Design review of a minibinder against a Chromobacteriaceae SGNH/GDSL hydrolase

The target is an SGNH/GDSL hydrolase family protein from Chromobacteriaceae. The site is a mostly helical, hydrophobic stretch with a few charged side chains, and the 71-residue binder meets it with two helices. All structures and binding changes here are computed, not measured.

Target sequence: MFRVLIITDSLGFPRKTPSAVHYQETYVSLLKHQFPEIDFIHHGRGGGTIAELYDMSSYFHDTLDPDIVFIQSGIVDCAPRALSHTENRLISLLPFVRKPIFFLVRKWSRFLRKVRGISYTSINDFHEVVCKFNQSFSKVYWVEILPASDEYENHLEGVGVNISTFNKVLKRYNYIPTEDFNKEDMLSDFHHLSASGHRKVFERISQVIVESFSSADSNSQLSRCANYHSPPSIR

Starting binder: SSSSSSSSSSFLKRMIRRFLRFLEEFMEEMKAKSSSSSSSSEEEVEADIATISSIERLLRLLLRALDRADE

The two are predicted to dock like this:
Amino acid sequence: MFRVLIITDSLGFPRKTPSAVHYQETYVSLLKHQFPEIDFIHHGRGGGTIAELYDMSSYFHDTLDPDIVFIQSGIVDCAPRALSHTENRLISLLPFVRKPIFFLVRKWSRFLRKVRGISYTSINDFHEVVCKFNQSFSKVYWVEILPASDEYENHLEGVGVNISTFNKVLKRYNYIPTEDFNKEDMLSDFHHLSASGHRKVFERISQVIVESFSSADSNSQLSRCANYHSPPSIR
Amino acid sequence: SSSSSSSSSSFLKRMIRRFLRFLEEFMEEMKAKSSSSSSSSEEEVEADIATISSIERLLRLLLRALDRADE
């Protein structure tokens, strides 16, 4: 049976806020309806970094043997943040002060994101995990991180440059372009897919699936990653 | 003596010091923004700074108490 693994952060799931995207409108549901003969496995976590998604999928790396993998990840990693992962965890462990501090961080969030601009994942660490995914599966396609509208950039200064920078990593491998997505393809939070956006992703993934019934070439991905490894370990 | 509680105290002190550095940075950035802004929001900014400063003071007292307990 032909098997497709889909690994996503929140962008692959239905939503209630800021506006509804029902399960039937998600690109995963659309794919299942279009290709009832394919075994689609969707795995993911809202708010997950690429490293978290890699660790979460560890049971699949050697056992599932999917024919194709589609991964949508990166906005969590590269979006400018007010607090680092470590800072978030430390504040959460201080019960007397966490409520007023998180309230003030949220109140000042736009300002803090601008002046601190913390990425949860460095570009080098992001690329390292991309290579780990590409090595763990025979054929991986990367859904590009969605483009930032002018409104998103105004709300979150620097997000456009960060998206472009991280997408340069993905573009070195098999990828599904999203540069032509517009405001209608996203919800009012600027980065979650609308029903229109889900349909576009569905259509582009469908094209890749159809082409894959006639050919496969996993060797070119491994070749490109081989030039990006850390220095070899010395015995 | 048993070192288990000493390790926990050392971790807690490091965590508090790291958090204090964040709070200082946060207040410095708020003050910088306030000095460049119009006056209508200044009272709210000062109240927010005072809240953070109160938390900072509490944590510094806790840190001193932990240091004294280890001497």

The binder's first helix runs from target Leu90 toward Phe111, while its second lies along target Val97 to Trp108.

Combining F19D, L23M, E25S and M30F is likely a major setback. No reliable pose emerges, so the new contacts are unknown. Binder Phe19 had nestled among target Ile91, Leu94, Val97 and Ile101, where a charged aspartate would plausibly be costly. Binder Glu25's salt bridge to target Arg116 is also beyond a serine.

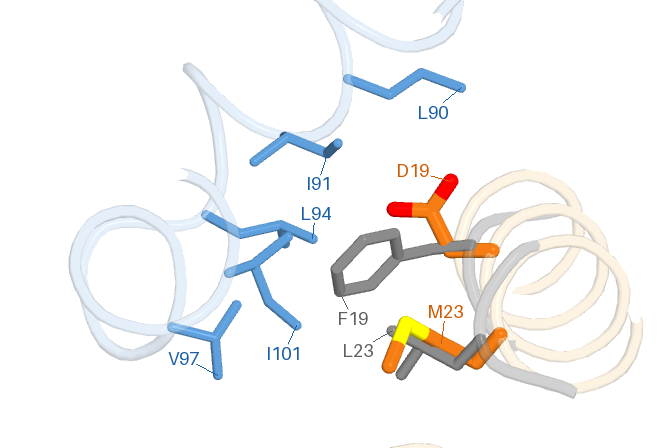
F19D and L23M overlaid on the earlier pose near target Ile91, Leu94, Val97 and Ile101, with old side chains gray, new ones orange and target residues blue. Dashes in these pictures mark polar contacts in a single prediction; the text goes by what most predictions agree on, which may be fewer bonds.

In comparison to the running best, the binder carrying E29N, K33L, V45I and L62V shows a predicted gain in affinity. Binder Leu33 covers target Trp108 and Phe111 as lysine did, and may suit those rings better without the charge. Binder Asn29 keeps target Phe111, Ile45 stays on target Trp108, and Val62 makes no steady contact. All four mutations carry forward.

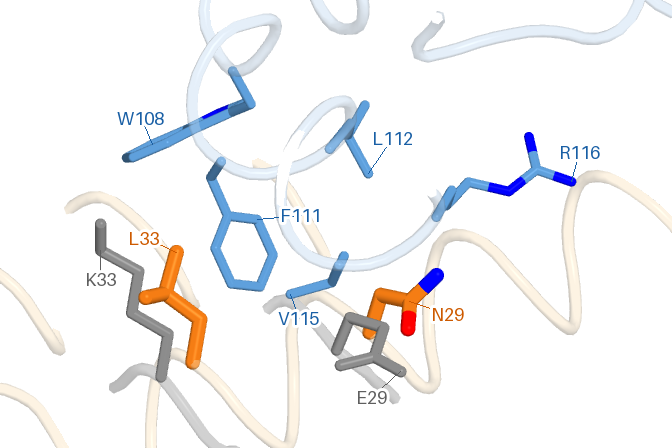
E29N and K33L beside target Trp108, Phe111 and Val115.

The N29L, I45T and I55L variant is thought to leave the binder less able to bind. Binder Leu29 adds target Val115 and Arg116, and Leu55 keeps isoleucine's partners. Binder Thr45, however, only grazes target Trp108, so a smaller, more polar side chain beside that ring may be the cost.

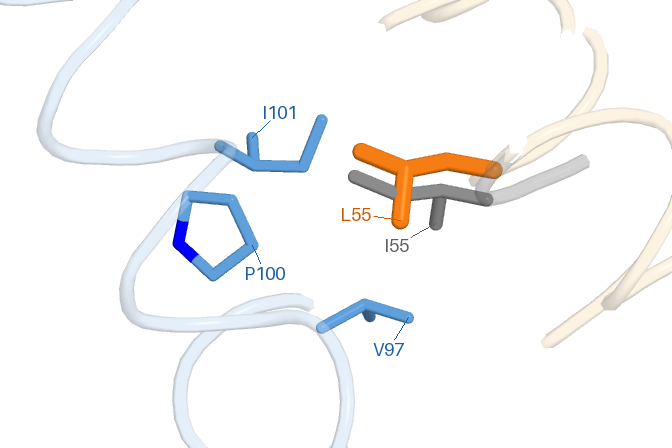
I55L beside target Val97, Pro100 and Ile101.

The M15V, F22D and L33I variant shows sharply reduced binding in the model, with no dependable pose. Binder Phe22 had rested on target Leu83 and Ile91. An aspartate there would put a charge against hydrophobic surface and near target Glu87, making it a reasonable suspect.

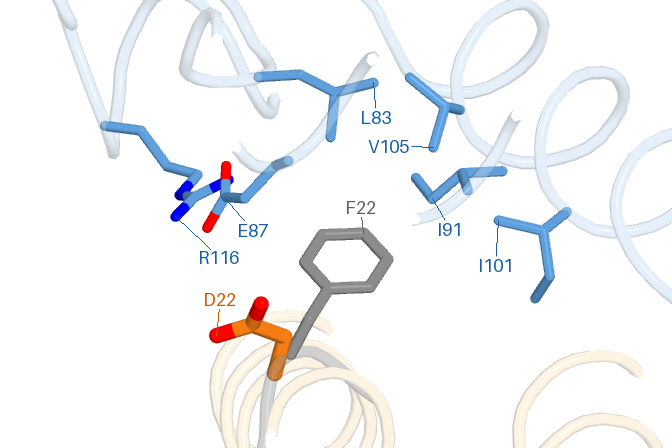
F22D overlaid on the earlier pose near target Leu83, Glu87 and Ile91.

The M15V, M30L and I55S variant looks, by prediction, like a better binder than the running best. Binder Val15 retains target Leu90, Leu93 and Leu94, so that mutation alone probably does not explain the previous loss. Binder Leu30 adds target Phe111 to Trp108, while Ser55 gives up target Pro100 but keeps Val97 and Ile101. Binder Phe22, Phe26 and Leu59 gain target Val105, Trp108 and Leu94 respectively, suggesting a closer fit. All three mutations are kept.

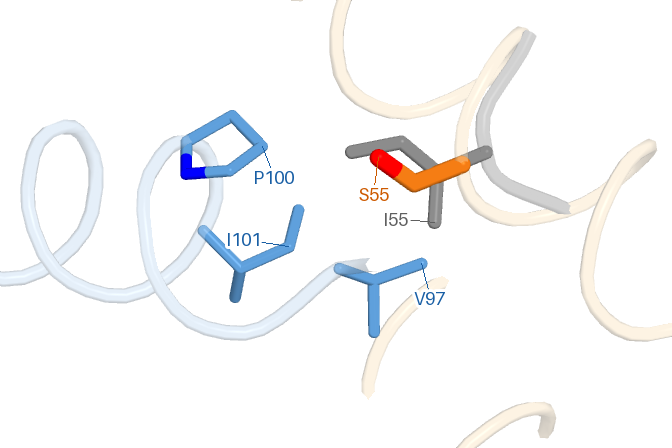
I55S near target Val97, Pro100 and Ile101.

Introducing L33V, E44R and L58V lowers the binder's expected affinity. The shorter binder Val33 loses target Trp108, and Val58 loses target Phe96. Binder Arg44 replaces a salt bridge to target Lys107 with a like charge and makes no steady contact. Any of these could contribute.

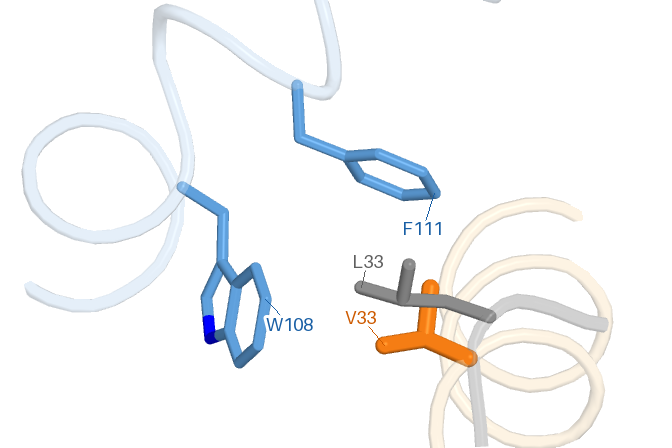
L33V beside target Trp108 and Phe111.

Making F26L, L33A and I45R together is likely a large step backward. Binder Phe26 spanned target Leu104, Val105, Trp108 and Leu112, whereas leucine reaches only Leu112. Binder Ala33 and Arg45 keep their predecessors' partners, so the lost ring seems the clearest explanation.

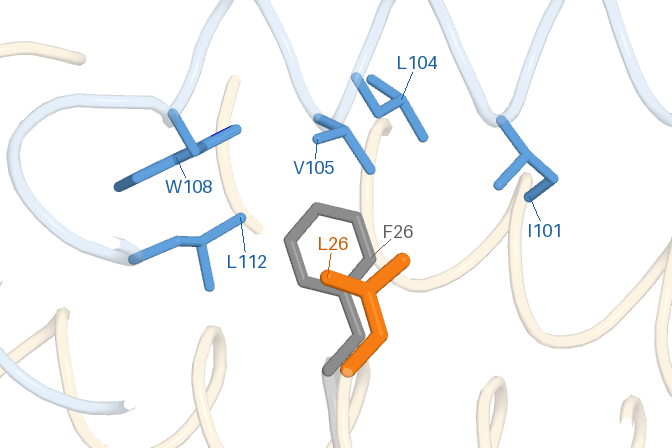
F26L among target Leu104, Val105, Trp108 and Leu112.

Against the running best, the binder carrying F22M, E25Y, N29V and S55Y shows a steep loss of predicted affinity. Binder Met22 picks up target Ile91 but loses Leu83, Val105 and Arg116. Binder Tyr25 lies against target Arg116 without glutamate's salt bridge. Binder Val29 trades target Val115 for Leu112, and Tyr55 trades target Ile101 for Pro100. The weakened hold around Arg116 may matter most.

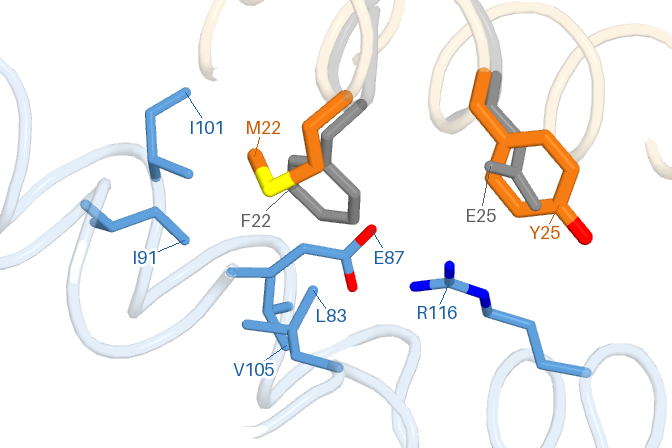
F22M and E25Y near target Leu83, Ile91, Val105 and Arg116.

The L23I, E44W, S55W and L59M variant is expected to bind less well. Binder Ile23 and Met59 merely brush the target, and Trp44 touches target Lys107 without pairing with its charge. Binder Trp55 reaches target Leu104 while binder Asp48 and Thr51 lose it, hinting that the bulky ring displaces the second helix.

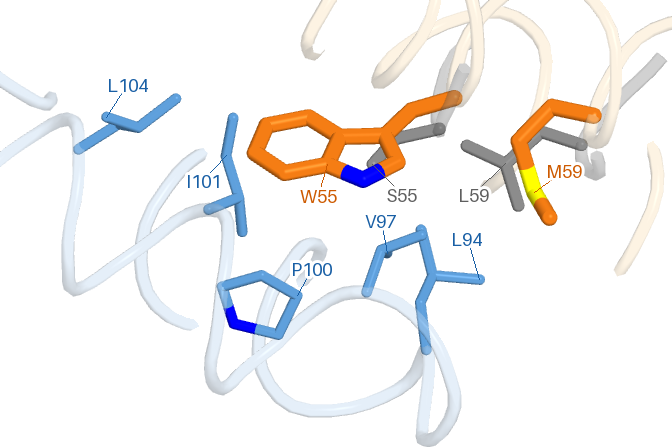
S55W and L59M along target Leu94, Val97, Ile101 and Leu104.

The R18E, F22L and N29Q variant shows much weaker modelled binding. Reversing the charge at binder position 18 removes a salt bridge to target Glu87. Binder Leu22 gains target Ile91 but, like methionine, misses Val105 and Arg116, again suggesting that the ring's reach is useful. Binder Gln29 keeps asparagine's partners.

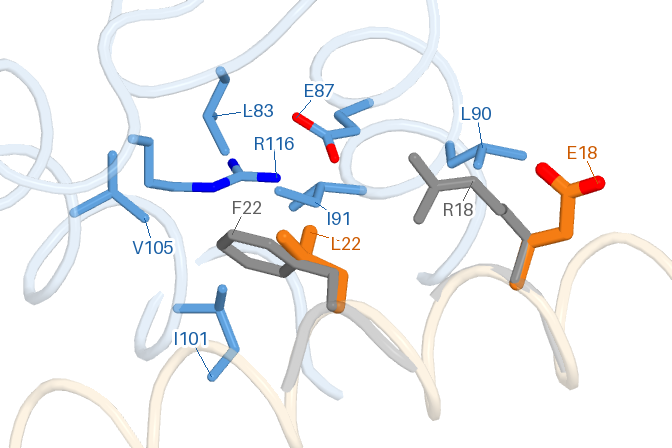
F22L and R18E near target Glu87, Leu90, Val105 and Arg116.

The E25N, L33M, T51S and S55T variant looks far worse than the running best in the prediction. Binder Asn25 loses the salt bridge to target Arg116, and Ser51, lacking threonine's methyl group, hardly reaches target Leu104. Binder Met33 and Thr55 preserve the earlier partners. The missing charge pair is a plausible cause, though it is not tested alone.

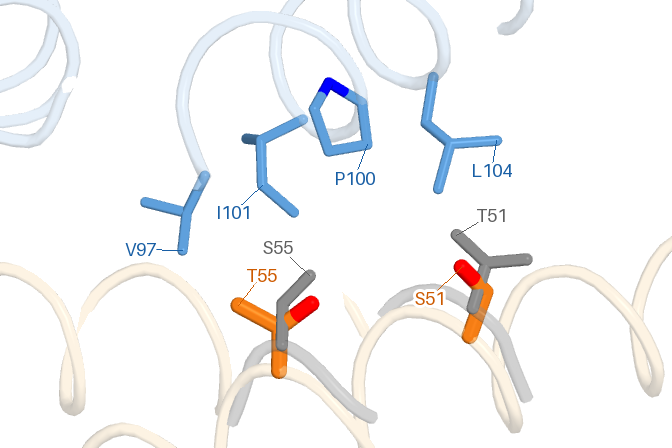
S55T and T51S beside target Val97, Ile101 and Leu104.

Introducing S34A, S41F and L59S raises the computed affinity. Binder Phe41 meets target Trp108 where serine had no steady contact, and this aromatic pairing may outweigh Ser59's retreat from target Leu94 and Val97. Binder Ala34 stays off the interface, although alanine generally favors a helix. All three join the running best.

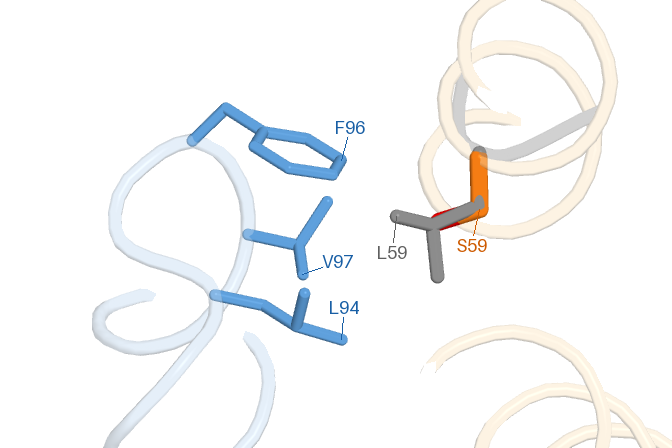
L59S near target Leu94, Phe96 and Val97.

The set F19L, F26V, N29T and L33I is likely a severe setback. Binder Leu19 loses target Ile91 and Val97, and Val26 holds only target Leu112. Binder Thr29 shifts from target Phe111 and Val115 to Leu112, while Ile33 keeps both aromatic partners. The smaller side chains at 19 and 26 apparently cannot fill the space the rings did.

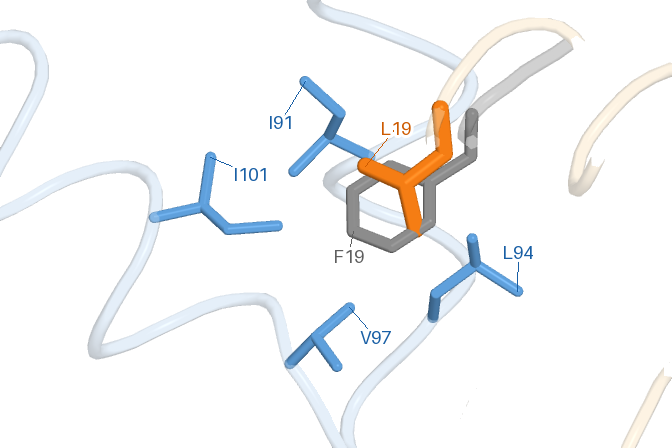
F19L among target Ile91, Leu94, Val97 and Ile101.

Compared with the running best, the binder carrying L12R, V15I and T51I shows about the same predicted affinity. Binder Arg12 gives up only a faint touch on target Leu94, and Ile51 stays on target Leu104. Binder Ile15 and Phe11 lose target Leu93, suggesting that this edge is forgiving. These mutations are not kept.

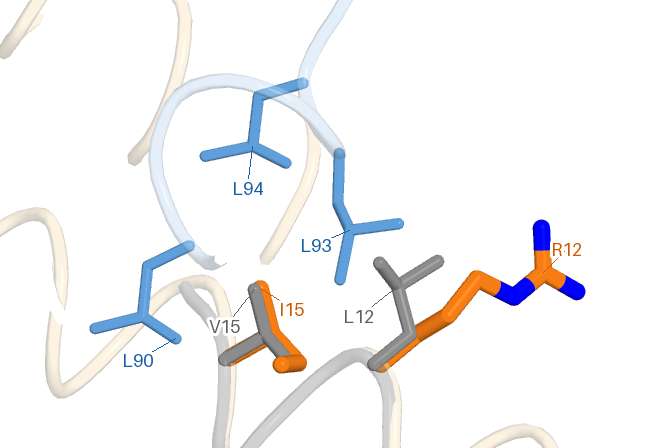
V15I and L12R near target Leu90, Leu93 and Leu94.

The F19Y, F41A and D48W variant is thought to leave the binder far less able to bind. It has no trustworthy pose, so only the old contacts offer clues. Binder Tyr19 would bring a hydroxyl into a hydrophobic patch, and Ala41 removes a ring from target Trp108. Binder Trp48 cannot reproduce aspartate's salt bridge to target Lys107 or accept its hydrogen bond from Trp108.

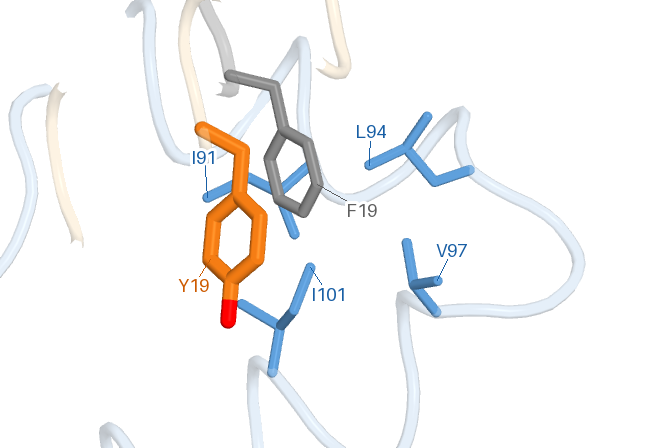
F19Y overlaid on the earlier pose near target Ile91, Leu94, Val97 and Ile101.

The best design overall is the S34A, S41F and L59S variant, which also inherits M15V, E29N, M30L, K33L, V45I, I55S and L62V. It is predicted to bind far better than the start, with a confidently modelled interface.

Final binder: SSSSSSSSSSFLKRVIRRFLRFLEEFMENLKALASSSSSSFEEEIEADIATISSSERLSRLVLRALDRADE

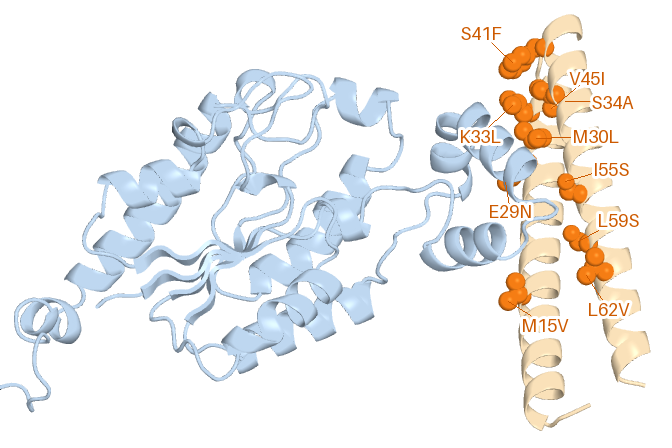
The final complex, with the target pale blue, the binder pale orange and side chains that differ from the start as orange spheres.

Because mutations always come in groups, preferences at single positions remain inferences. The predictions favor phenylalanine at binder positions 19, 22 and 26, covering the hydrophobic surface from target Leu83 to Leu112. Every variant replacing one of these rings fares far worse. They also favor surrounding target Trp108 and Phe111 with nonpolar side chains: leucine at binder positions 30 and 33, phenylalanine at 41 and isoleucine at 45.

Around that core, the favored designs keep binder Glu25 paired with target Arg116, and binder Glu44 and Asp48 with target Lys107. Small polar residues serve at binder positions 29, 55 and 59, while 12 and 15 appear tolerant. The predictions argue against shrinking the central rings or making them polar, breaking the salt bridges, reversing the charge at binder 18 or 44, and placing a bulky aromatic at 55.